# Fitting a minibinder to a RelE-like toxin

The target is a bacterial RelE-like protein, a cytotoxic translational repressor from a toxin-antitoxin system. The site combines an exposed strand with neighbouring helices, where hydrophobic side chains lie among charged ones. An 84-residue minibinder pairs its second strand with the target's strand and lays its first two helices alongside.

Target sequence: MAYTSTVKYAPMSLVEMPEFTERAEELLSEEQCYELLTHIAQNPECGDVMPGTGGVRKLRWALAGKGKRGGARVIYYYHDRHMPILLITMYPKSAKRDLSQAEKNELKKLMPVLVTTYKSRRRGER

Starting binder: EDDAEKRYIELLREIAASRGASRLVKRLALAFIALVSNEEAPDSIREKREELARSKDGKRSRGVFRFRADGVTIHVRIMLFEER

Modelled complex:
């Protein structure tokens, strides 16, 4: 039995939903996107849970290179290690808009369905 | 065996078709259906995850896959990281 000499690696899957992909292509270089996704994959709970969304998180992400005032908001969902992280959308800090209350209510209803659907297709995960 | 799975997928389609649902939520539901309904994606993802788990190279992003269904394109990234 290995004690401390072996570093164990686990893969983490992230799925870019179409809205996220489109926004990220507008806001980030490929390298910046890679660094963002690496951070989320290593720290899946780093974003704050948005109340009323069923567990959707918002991460405030500083864009590297210039100033602390440049930034983006990343909206994503993490349930557990047996489901990929869902990258939902992204918007620049300057947009100054959160999800609407209607969108939050819809996400609250949607997230349990996504989890159950995914886990049903992954038999034996429960 | 498959009946519960089909019911959840049908529910997602109903959400996606809802006149009252926001564009964001409709696109999310459709994209998720595309993800879970693609028969090739689970095997490709599983094979890549196993390959990455054996490689000890934790700095590479290896599994960028695209899935298309009903006009929806999804990117999947598989990354290998140290467990904490």
């Amino acid at each position: 039995m290995a004690y401390t000499s072996t570093v164990k690696y686990a893969p983490m899957s992230l799925v870019e939903m179409p809205e996220f992909t489109e926004r990220a292509e507008e806001l980030l270089s490929e390298e910046q996107c890679y660094e963002l996704l690496t951070h989320i994959a290593q720290n899946p709970e780093c974003g704050d849970v948005m109340p009323g969304t069923g567990g959707v998180r918002k991460l405030r992400w500083a864009l590297a290179g210039k100033g602390k005032r440049g930034g983006a908001r990343v909206i994503y969902y993490y349930h557990d290690r047996h489901m990929p992280i869902l990258l939902i959308t992204m918007y620049p800090k300057s947009a100054k808009r959160d999800l609407s209350q209607a969108e939050k209510n819809e996400l609250k209803k949607l997230m349990p369905v996504l989890v159950t659907t995914y886990k049903s297709r992954r038999r034996g995960e429960r | 065996e498959d009946d519960a799975e089909k019911r959840y997928i049908e529910l997602l389609r109903e959400i996606a078709a809802s006149r009252g649902a926001s564009r964001l939520v409709k696109r999310l539901a459709l994209a998720f259906i595309a993800l879970v309904s693609n028969e090739e994606a689970p095997d490709s993802i599983r094979e890549k995850r196993e390959e990455l788990a054996r490689s000890k190279d934790g700095k590479r992003s290896r599994g960028v896959f695209r899935f298309r269904a009903d006009g929806v394109t999804i990117h999947v990234r598989i990354m290998l990281f140290e467990e904490r």

All structures and binding changes here are computed, and none has been checked by measurement. Each candidate applies a few swaps to the incumbent, the best binder so far.

## The strand pairing and nearby helices

The first candidate combines p.Ala21Leu and p.Glu83Phe. Binder Ala21 grazes target Glu106, while Glu83 pairs its backbone with target Lys8 and rests against Lys8 and Ala10. The predicted hold is neither tighter nor looser. Leu21 leans on Glu106, and Phe83 keeps the old contacts, as expected of a pairing that runs through the backbone.

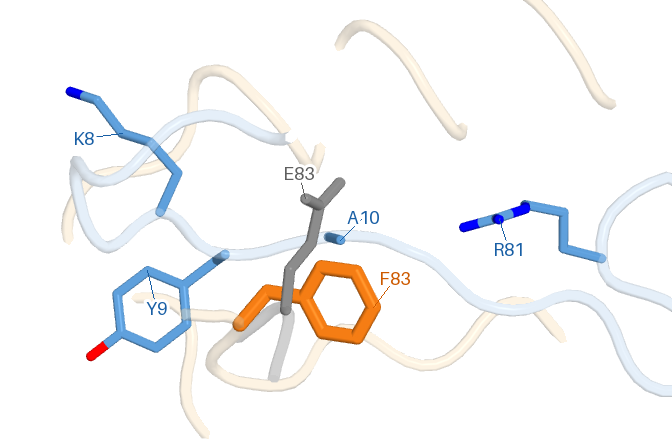
p.Glu83Phe beside target Lys8, Tyr9 and Ala10, with the old side chain gray, the new one orange and target residues blue. These views use one predicted model apiece and draw its polar contacts as dashes; the discussion ignores those that don't recur across predictions.

Next come p.Arg77Ser, p.Met79Leu and p.Leu80Phe. Binder Arg77 forms salt bridges with target Glu16 and Glu30, Met79 nestles among target Leu14, Tyr34, Leu37 and Thr38, and Leu80 covers target Tyr9 through Pro11. The trio leaves modelled binding about as it is. Ser77 keeps only its backbone bond to target Leu14, Leu79 adds target Ala41, and Phe80 loses Ala10. Those salt bridges seem dispensable.

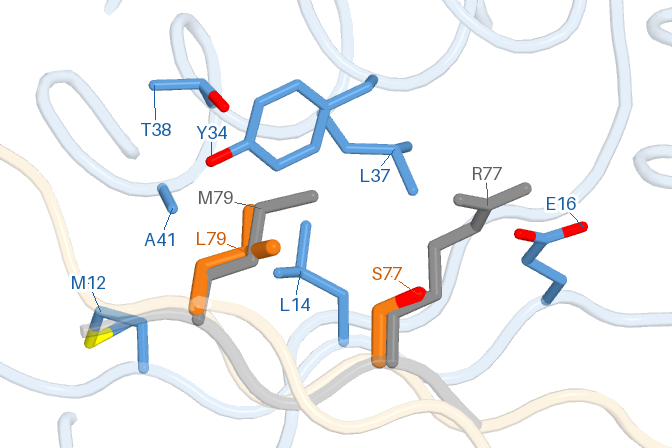
p.Met79Leu and p.Arg77Ser near target Leu14, Glu16, Tyr34 and Leu37.

Now take p.Leu28Arg, p.Val36Ile and p.Arg60Thr. Binder Leu28 sits among target Met17, Ile88 and Leu110, Val36 meets target Thr117, Tyr118 and Arg121, and Arg60 brushes target Tyr34. With these applied, predicted binding falls sharply. No reliable bound arrangement emerges, so there are no new contacts to read. Burying arginine's charge in a greasy pocket is a plausible cause, though that swap is not isolated.

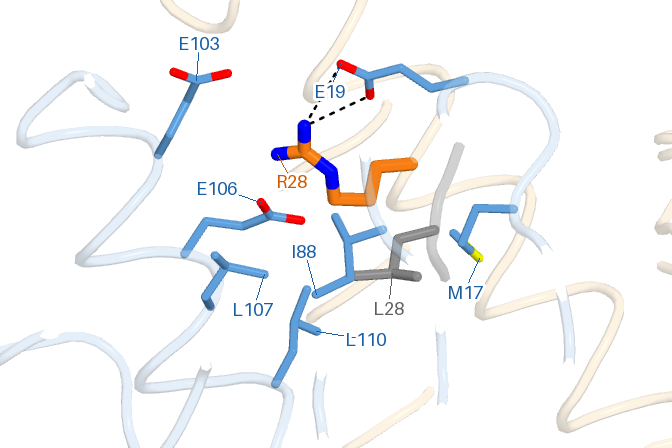
p.Leu28Arg with target Met17, Ile88 and Leu110.

Another candidate brings p.Leu11Ala, p.Leu35Val and p.His75Gly, at binder residues that touch target Val113, Val15 and Glu16 respectively. In silico, affinity declines relative to the incumbent. Ala11 loses steady contact, Val35 scarcely reaches Val15, and Gly75 retains only its backbone pairing. Each swap removes packing, and glycine may also loosen the strand, so the cost could be shared.

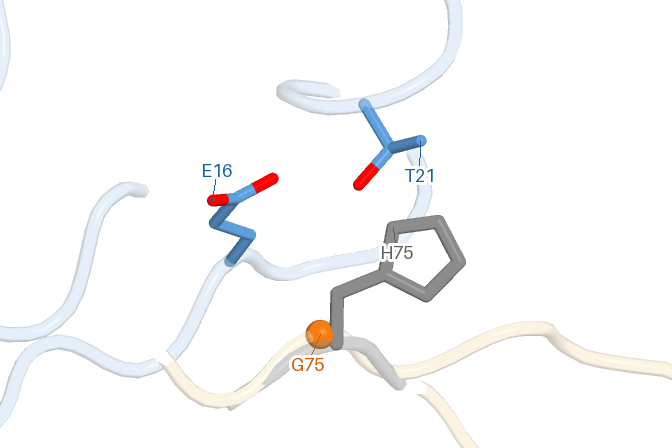
p.His75Gly beside target Glu16 and Thr21.

## The second helix and the strand's side chains

The next swaps are p.Val25Ala, p.Lys59His and p.Thr73Ile. Binder Val25 lies against target Glu106 and Leu107, Lys59 has no lasting contact, and Thr73 skims target Pro18. The computed grip is essentially unchanged. Ala25 gives up Leu107, while His59 and Ile73 stay peripheral. Nearby, binder Phe32 trades target Met83 for Leu110 and Met111, suggesting the helices can resettle around a smaller residue.

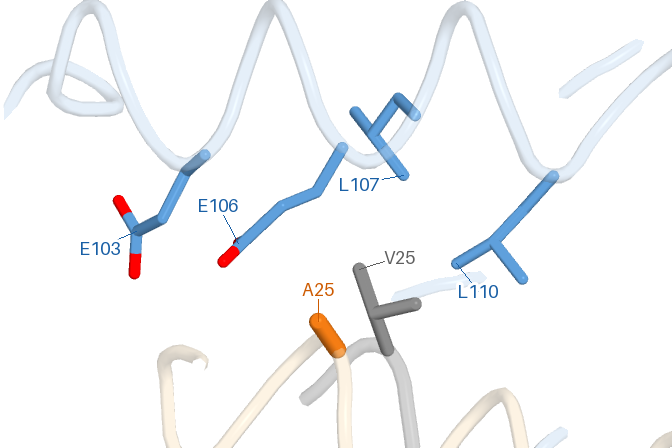
p.Val25Ala near target Glu106, Leu107 and Leu110.

Then come p.Leu12Met, p.Ile45Leu, p.Arg77Tyr and p.Leu80Val. Binder Leu12 contacts target Val113, Leu114 and Thr117, and Ile45 just reaches target Ser13; Arg77 and Leu80 have their original strand contacts. This set leaves predicted binding level. Met12 keeps the same partners, Leu45 loses its slight contact, and Val80 drops target Ala10. Tyr77 hydrogen-bonds to target Glu16 and lies against Leu14, Tyr34 and Leu37, apparently a fair substitute for the salt bridges.

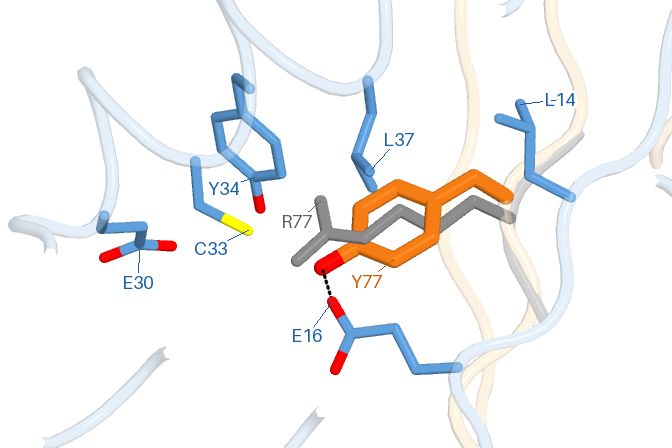
p.Arg77Tyr among target Leu14, Glu16, Tyr34 and Leu37.

With p.Val25Ile and p.Ile45Thr, the swaps again fall on binder residues facing target Glu106 and Leu107 in one case and Ser13 in the other. Binding is expected to stay flat. Ile25 extends to target Leu110, and Thr45 remains marginal. A little extra hydrophobic surface seems to buy nothing here.

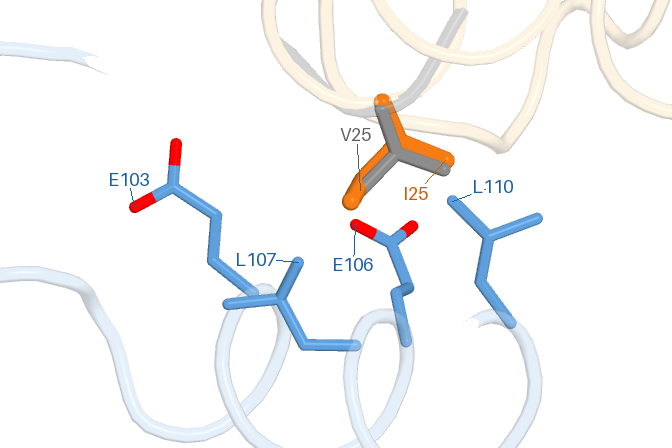
p.Val25Ile beside target Glu106, Leu107 and Leu110.

A broader candidate joins p.Val25Tyr, p.Ile78Leu, p.Phe81Val and p.Glu83Tyr. Binder Val25 and Glu83 sit as before, Ile78 lightly touches target Pro11 through Ser13, and Phe81 rests on target Met12, Ala41 and Gln42. Modelled affinity is on par with the incumbent. Tyr25 exchanges target Leu107 for Leu110, Leu78 settles on Ser13, and Tyr83 adds target Tyr9. Val81 keeps all the ring's partners, so an aromatic looks unnecessary there.

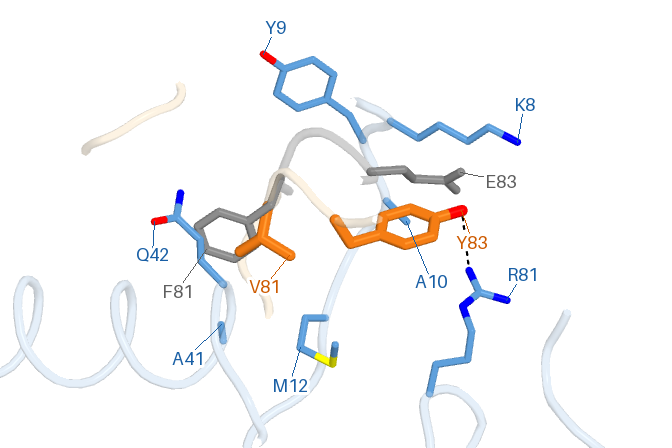
p.Phe81Val and p.Glu83Tyr along target Lys8, Ala10, Met12, Ala41 and Gln42.

## The acidic patch and the strand's tip

Consider p.Tyr8Phe, p.Arg27Phe, p.Phe81Asn and p.Glu83Lys. Binder Tyr8 touches target Thr116, and Arg27 lies on target Pro18 while forming salt bridges with Glu19 and Glu22. Phe81 and Glu83 pair with target Ala10 and Lys8. The predicted hold is looser. Phe8 adds target Thr117, and Asn81 and Lys83 preserve the pairing. Phe27, however, makes no stable contact, and binder Arg23 also loses its salt bridge to Glu19. Abandoning this acidic patch is the likeliest cost, though the other swaps may contribute.

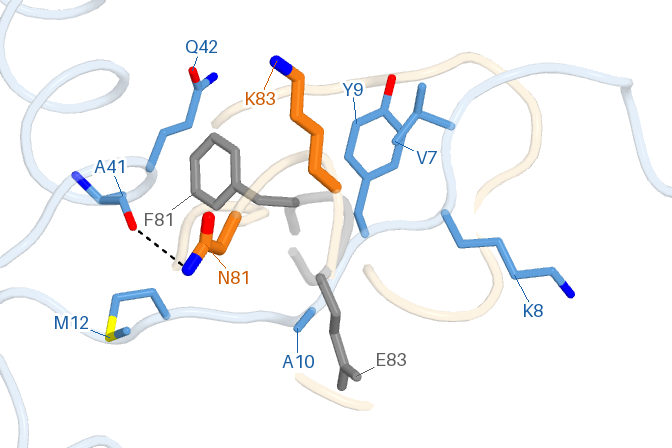
p.Phe81Asn and p.Glu83Lys near target Val7, Lys8, Ala10 and Ala41.

The neighbouring swaps p.Leu80Arg and p.Phe81Val replace binder residues covering target Tyr9 through Pro11, and Met12, Ala41 and Gln42, respectively. Together they strengthen predicted binding, and this candidate becomes the incumbent. Arg80 touches only Tyr9, and Val81 keeps its backbone pairing but loses Met12. Binder Met79 now reaches Ala41, and Glu82 gains a backbone hydrogen bond to Gln42. The strand may seat better, but Val81 appeared earlier without a gain, and neither swap can claim the credit alone.

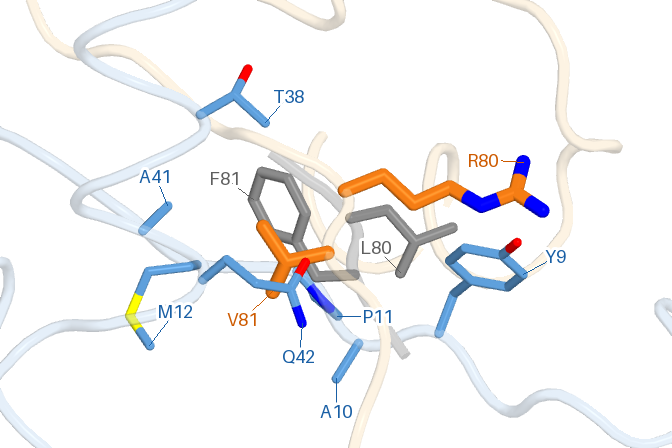
p.Phe81Val and p.Leu80Arg beside target Tyr9, Met12, Ala41 and Gln42.

On that background come p.Ser22Gly, p.Glu39Met and p.Ile78Pro. Binder Ser22 hydrogen-bonds to target Glu106, Glu39 forms a salt bridge with target Arg121, and Ile78 skims the target's strand. With these swaps, binding is predicted to drop. Gly22 keeps only its backbone bond, Met39 loses the charge pair, and Pro78 remains marginal. The lost polar contacts could explain this, as could proline's poor fit within a strand.

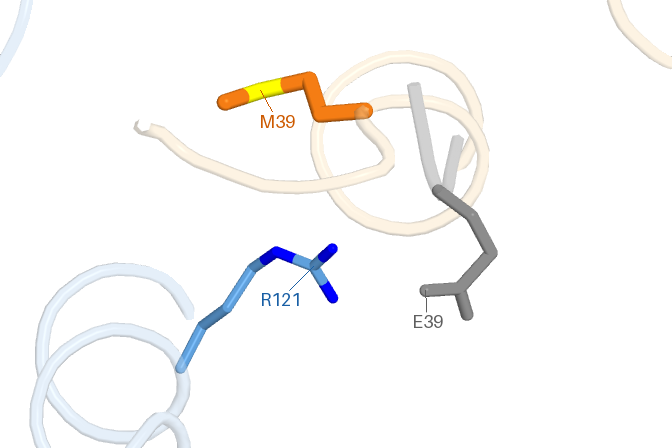
p.Glu39Met beside target Arg121, with the old binder laid onto the new pose.

## The hydrophobic pocket and its surroundings

Next are p.Ile9Tyr and p.Leu28Trp. Binder Ile9 grazes target Thr117, and Leu28 occupies the pocket of target Met17, Ile88 and Leu110. In silico, affinity falls far below the incumbent's. Tyr9 in the binder finds no steady partner, while Trp28 trades Met17 for target Leu107. Binder Leu24, Arg27 and Phe32 all lose packing, which suggests that the bulky ring props the helix away from the target.

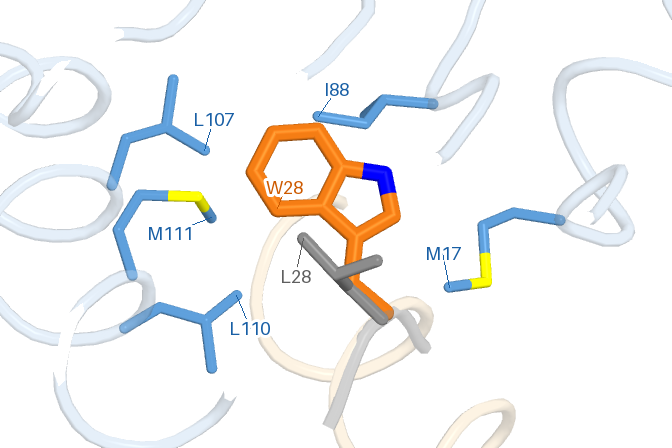
p.Leu28Trp among target Met17, Ile88, Leu107 and Leu110.

Another set is p.Val25Thr, p.Leu28Thr and p.Arg77His. In the incumbent, binder Val25 touches target Glu106, Leu28 fills the same pocket, and Arg77 contacts target Glu16 and Leu37. The computed hold is tighter, and all three swaps carry forward. Thr25 hydrogen-bonds to Glu106, and Thr28 keeps target Met17 and Leu110 while releasing Ile88. His77 replaces the Glu16 salt bridge with a hydrogen bond and adds packing on target Leu14. The new hydrogen bonds may help, and compact, uncharged threonine seems to fit where arginine and tryptophan struggle.

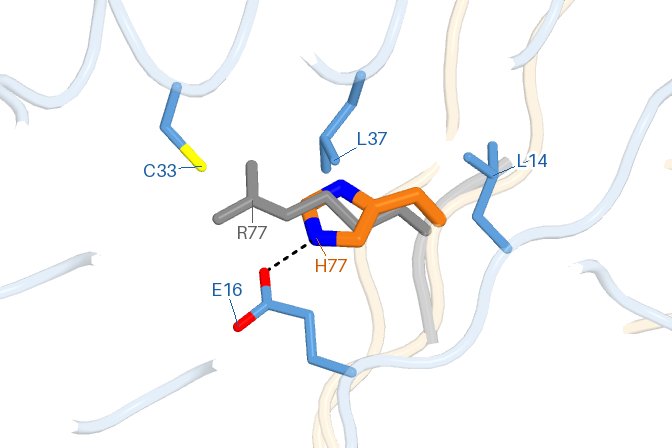
p.Arg77His beside target Leu14, Glu16 and Leu37.

Now add p.Glu5Thr, p.Ala21Lys, p.Pro42Leu and p.Met79Ile. Binder Glu5 forms a salt bridge with target Arg121, Ala21 and Pro42 brush target Glu106 and Glu125 respectively, and Met79 lies between the target's strand and helix. The combination strengthens modelled binding and takes over as incumbent. Thr5 hydrogen-bonds to target Ser120, Lys21 rests on Glu106, and Leu42 meets Arg121. Ile79 loses target Tyr34 but keeps Leu14, Leu37, Thr38 and Ala41. Both the added edge contacts and isoleucine's preference for strands could contribute.

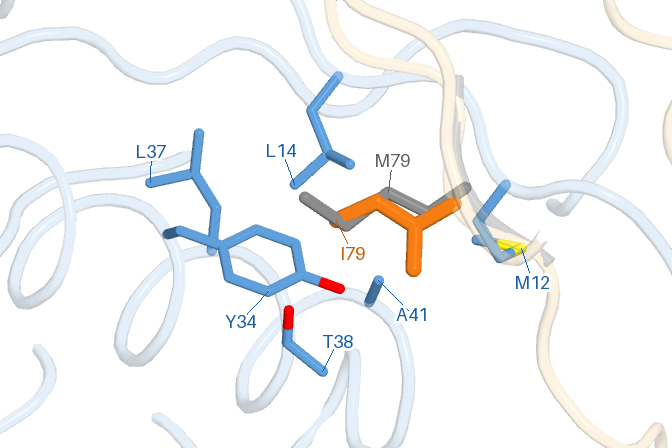
p.Met79Ile among target Leu14, Leu37, Thr38 and Ala41.

## Along the strand and across the helices

The swaps p.His75Lys and p.Val76Ile alter binder residues lying on target Glu16 and Val15 respectively. If they are applied, predicted binding holds steady. Both new residues keep the old contacts, and Lys75 forms no salt bridge with Glu16, which may be why its charge brings no benefit.

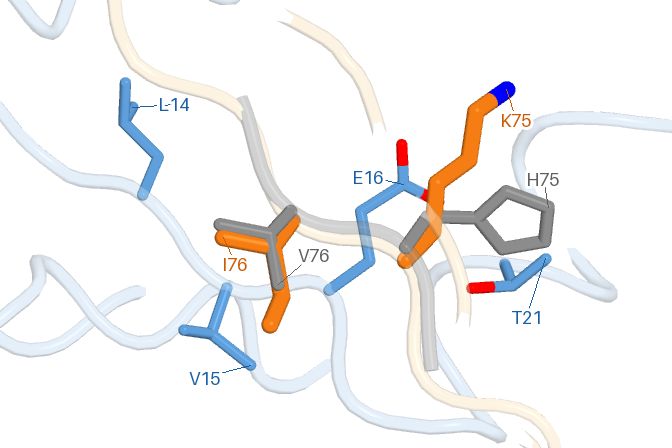
p.His75Lys and p.Val76Ile beside target Val15 and Glu16.

Then come p.Ala4Glu, p.Lys21Leu, p.Ala69Gly and p.Arg80Asn. Binder Ala4 skims target Ser120, Lys21 touches target Glu106, Ala69 has no regular partner, and Arg80 rests on target Tyr9. Computed affinity roughly matches the incumbent's, so the swaps are not kept. Glu4 gains a salt bridge to target Arg123, Gly69 stays uninvolved, and Leu21 and Asn80 retain their partners. Positive charge seems optional at 21 and 80.

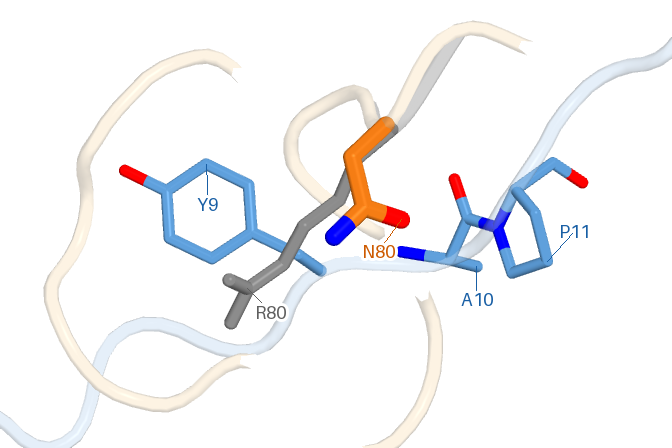
p.Arg80Asn near target Tyr9, Ala10 and Pro11.

Another candidate carries p.Phe32Asp, p.Glu47Ala, p.His75Lys and p.Arg80Tyr. Binder Phe32 spans target Met83, Leu86, Leu114, Thr117 and Tyr118. Glu47 has no steady contact, while His75 and Arg80 touch target Glu16 and Tyr9. The predicted grip is looser. Asp32 retains only Leu114, Ala47 stays uninvolved, Lys75 keeps its contacts, and Tyr80 gains some. The probable cause is a small charged residue replacing a ring on a largely hydrophobic surface.

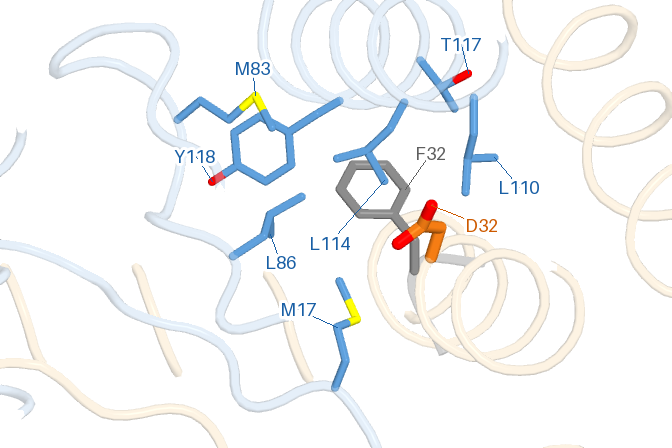
p.Phe32Asp among target Met83, Leu86, Leu114, Thr117 and Tyr118.

## What the target asks of a binder

The best design carries p.Glu5Thr, p.Ala21Lys, p.Val25Thr, p.Leu28Thr, p.Pro42Leu, p.Arg77His, p.Met79Ile, p.Leu80Arg and p.Phe81Val. Its interface is modelled with confidence, and it is predicted to bind far better than the starting binder.

Final binder: EDDATKRYIELLREIAASRGKSRLTKRTALAFIALVSNEEALDSIREKREELARSKDGKRSRGVFRFRADGVTIHVHIIRVEER

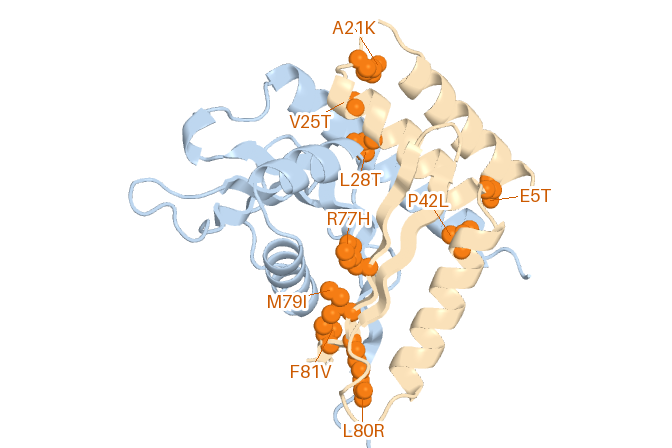
The final complex, with the target pale blue, the binder pale orange and side chains that differ from the start as orange spheres.

The predictions favor an unbroken backbone pairing from binder positions 75, 77, 79, 81 and 83 to the target's stretch from Glu16 back to Lys8. Side chains there can vary, with His77, a hydrophobic residue at 79 and compact Val81 in the best design.

On the helices, they favor a modest, uncharged residue at binder 28, a large hydrophobic one at 32, and nonpolar packing from 11 and 12 around target Val113. Around that core, they favor binder Arg23 and Arg27 facing the acidic patch of target Glu19 and Glu22, Ser22 and Thr25 hydrogen-bonding to target Glu106, and Thr5 to target Ser120.

Because swaps come in groups, each preference is an inference. The predictions argue against charge or great bulk at binder 28, an acid at 32, losing Arg27, trimming several packing residues at once, and glycine or proline in the pairing strand.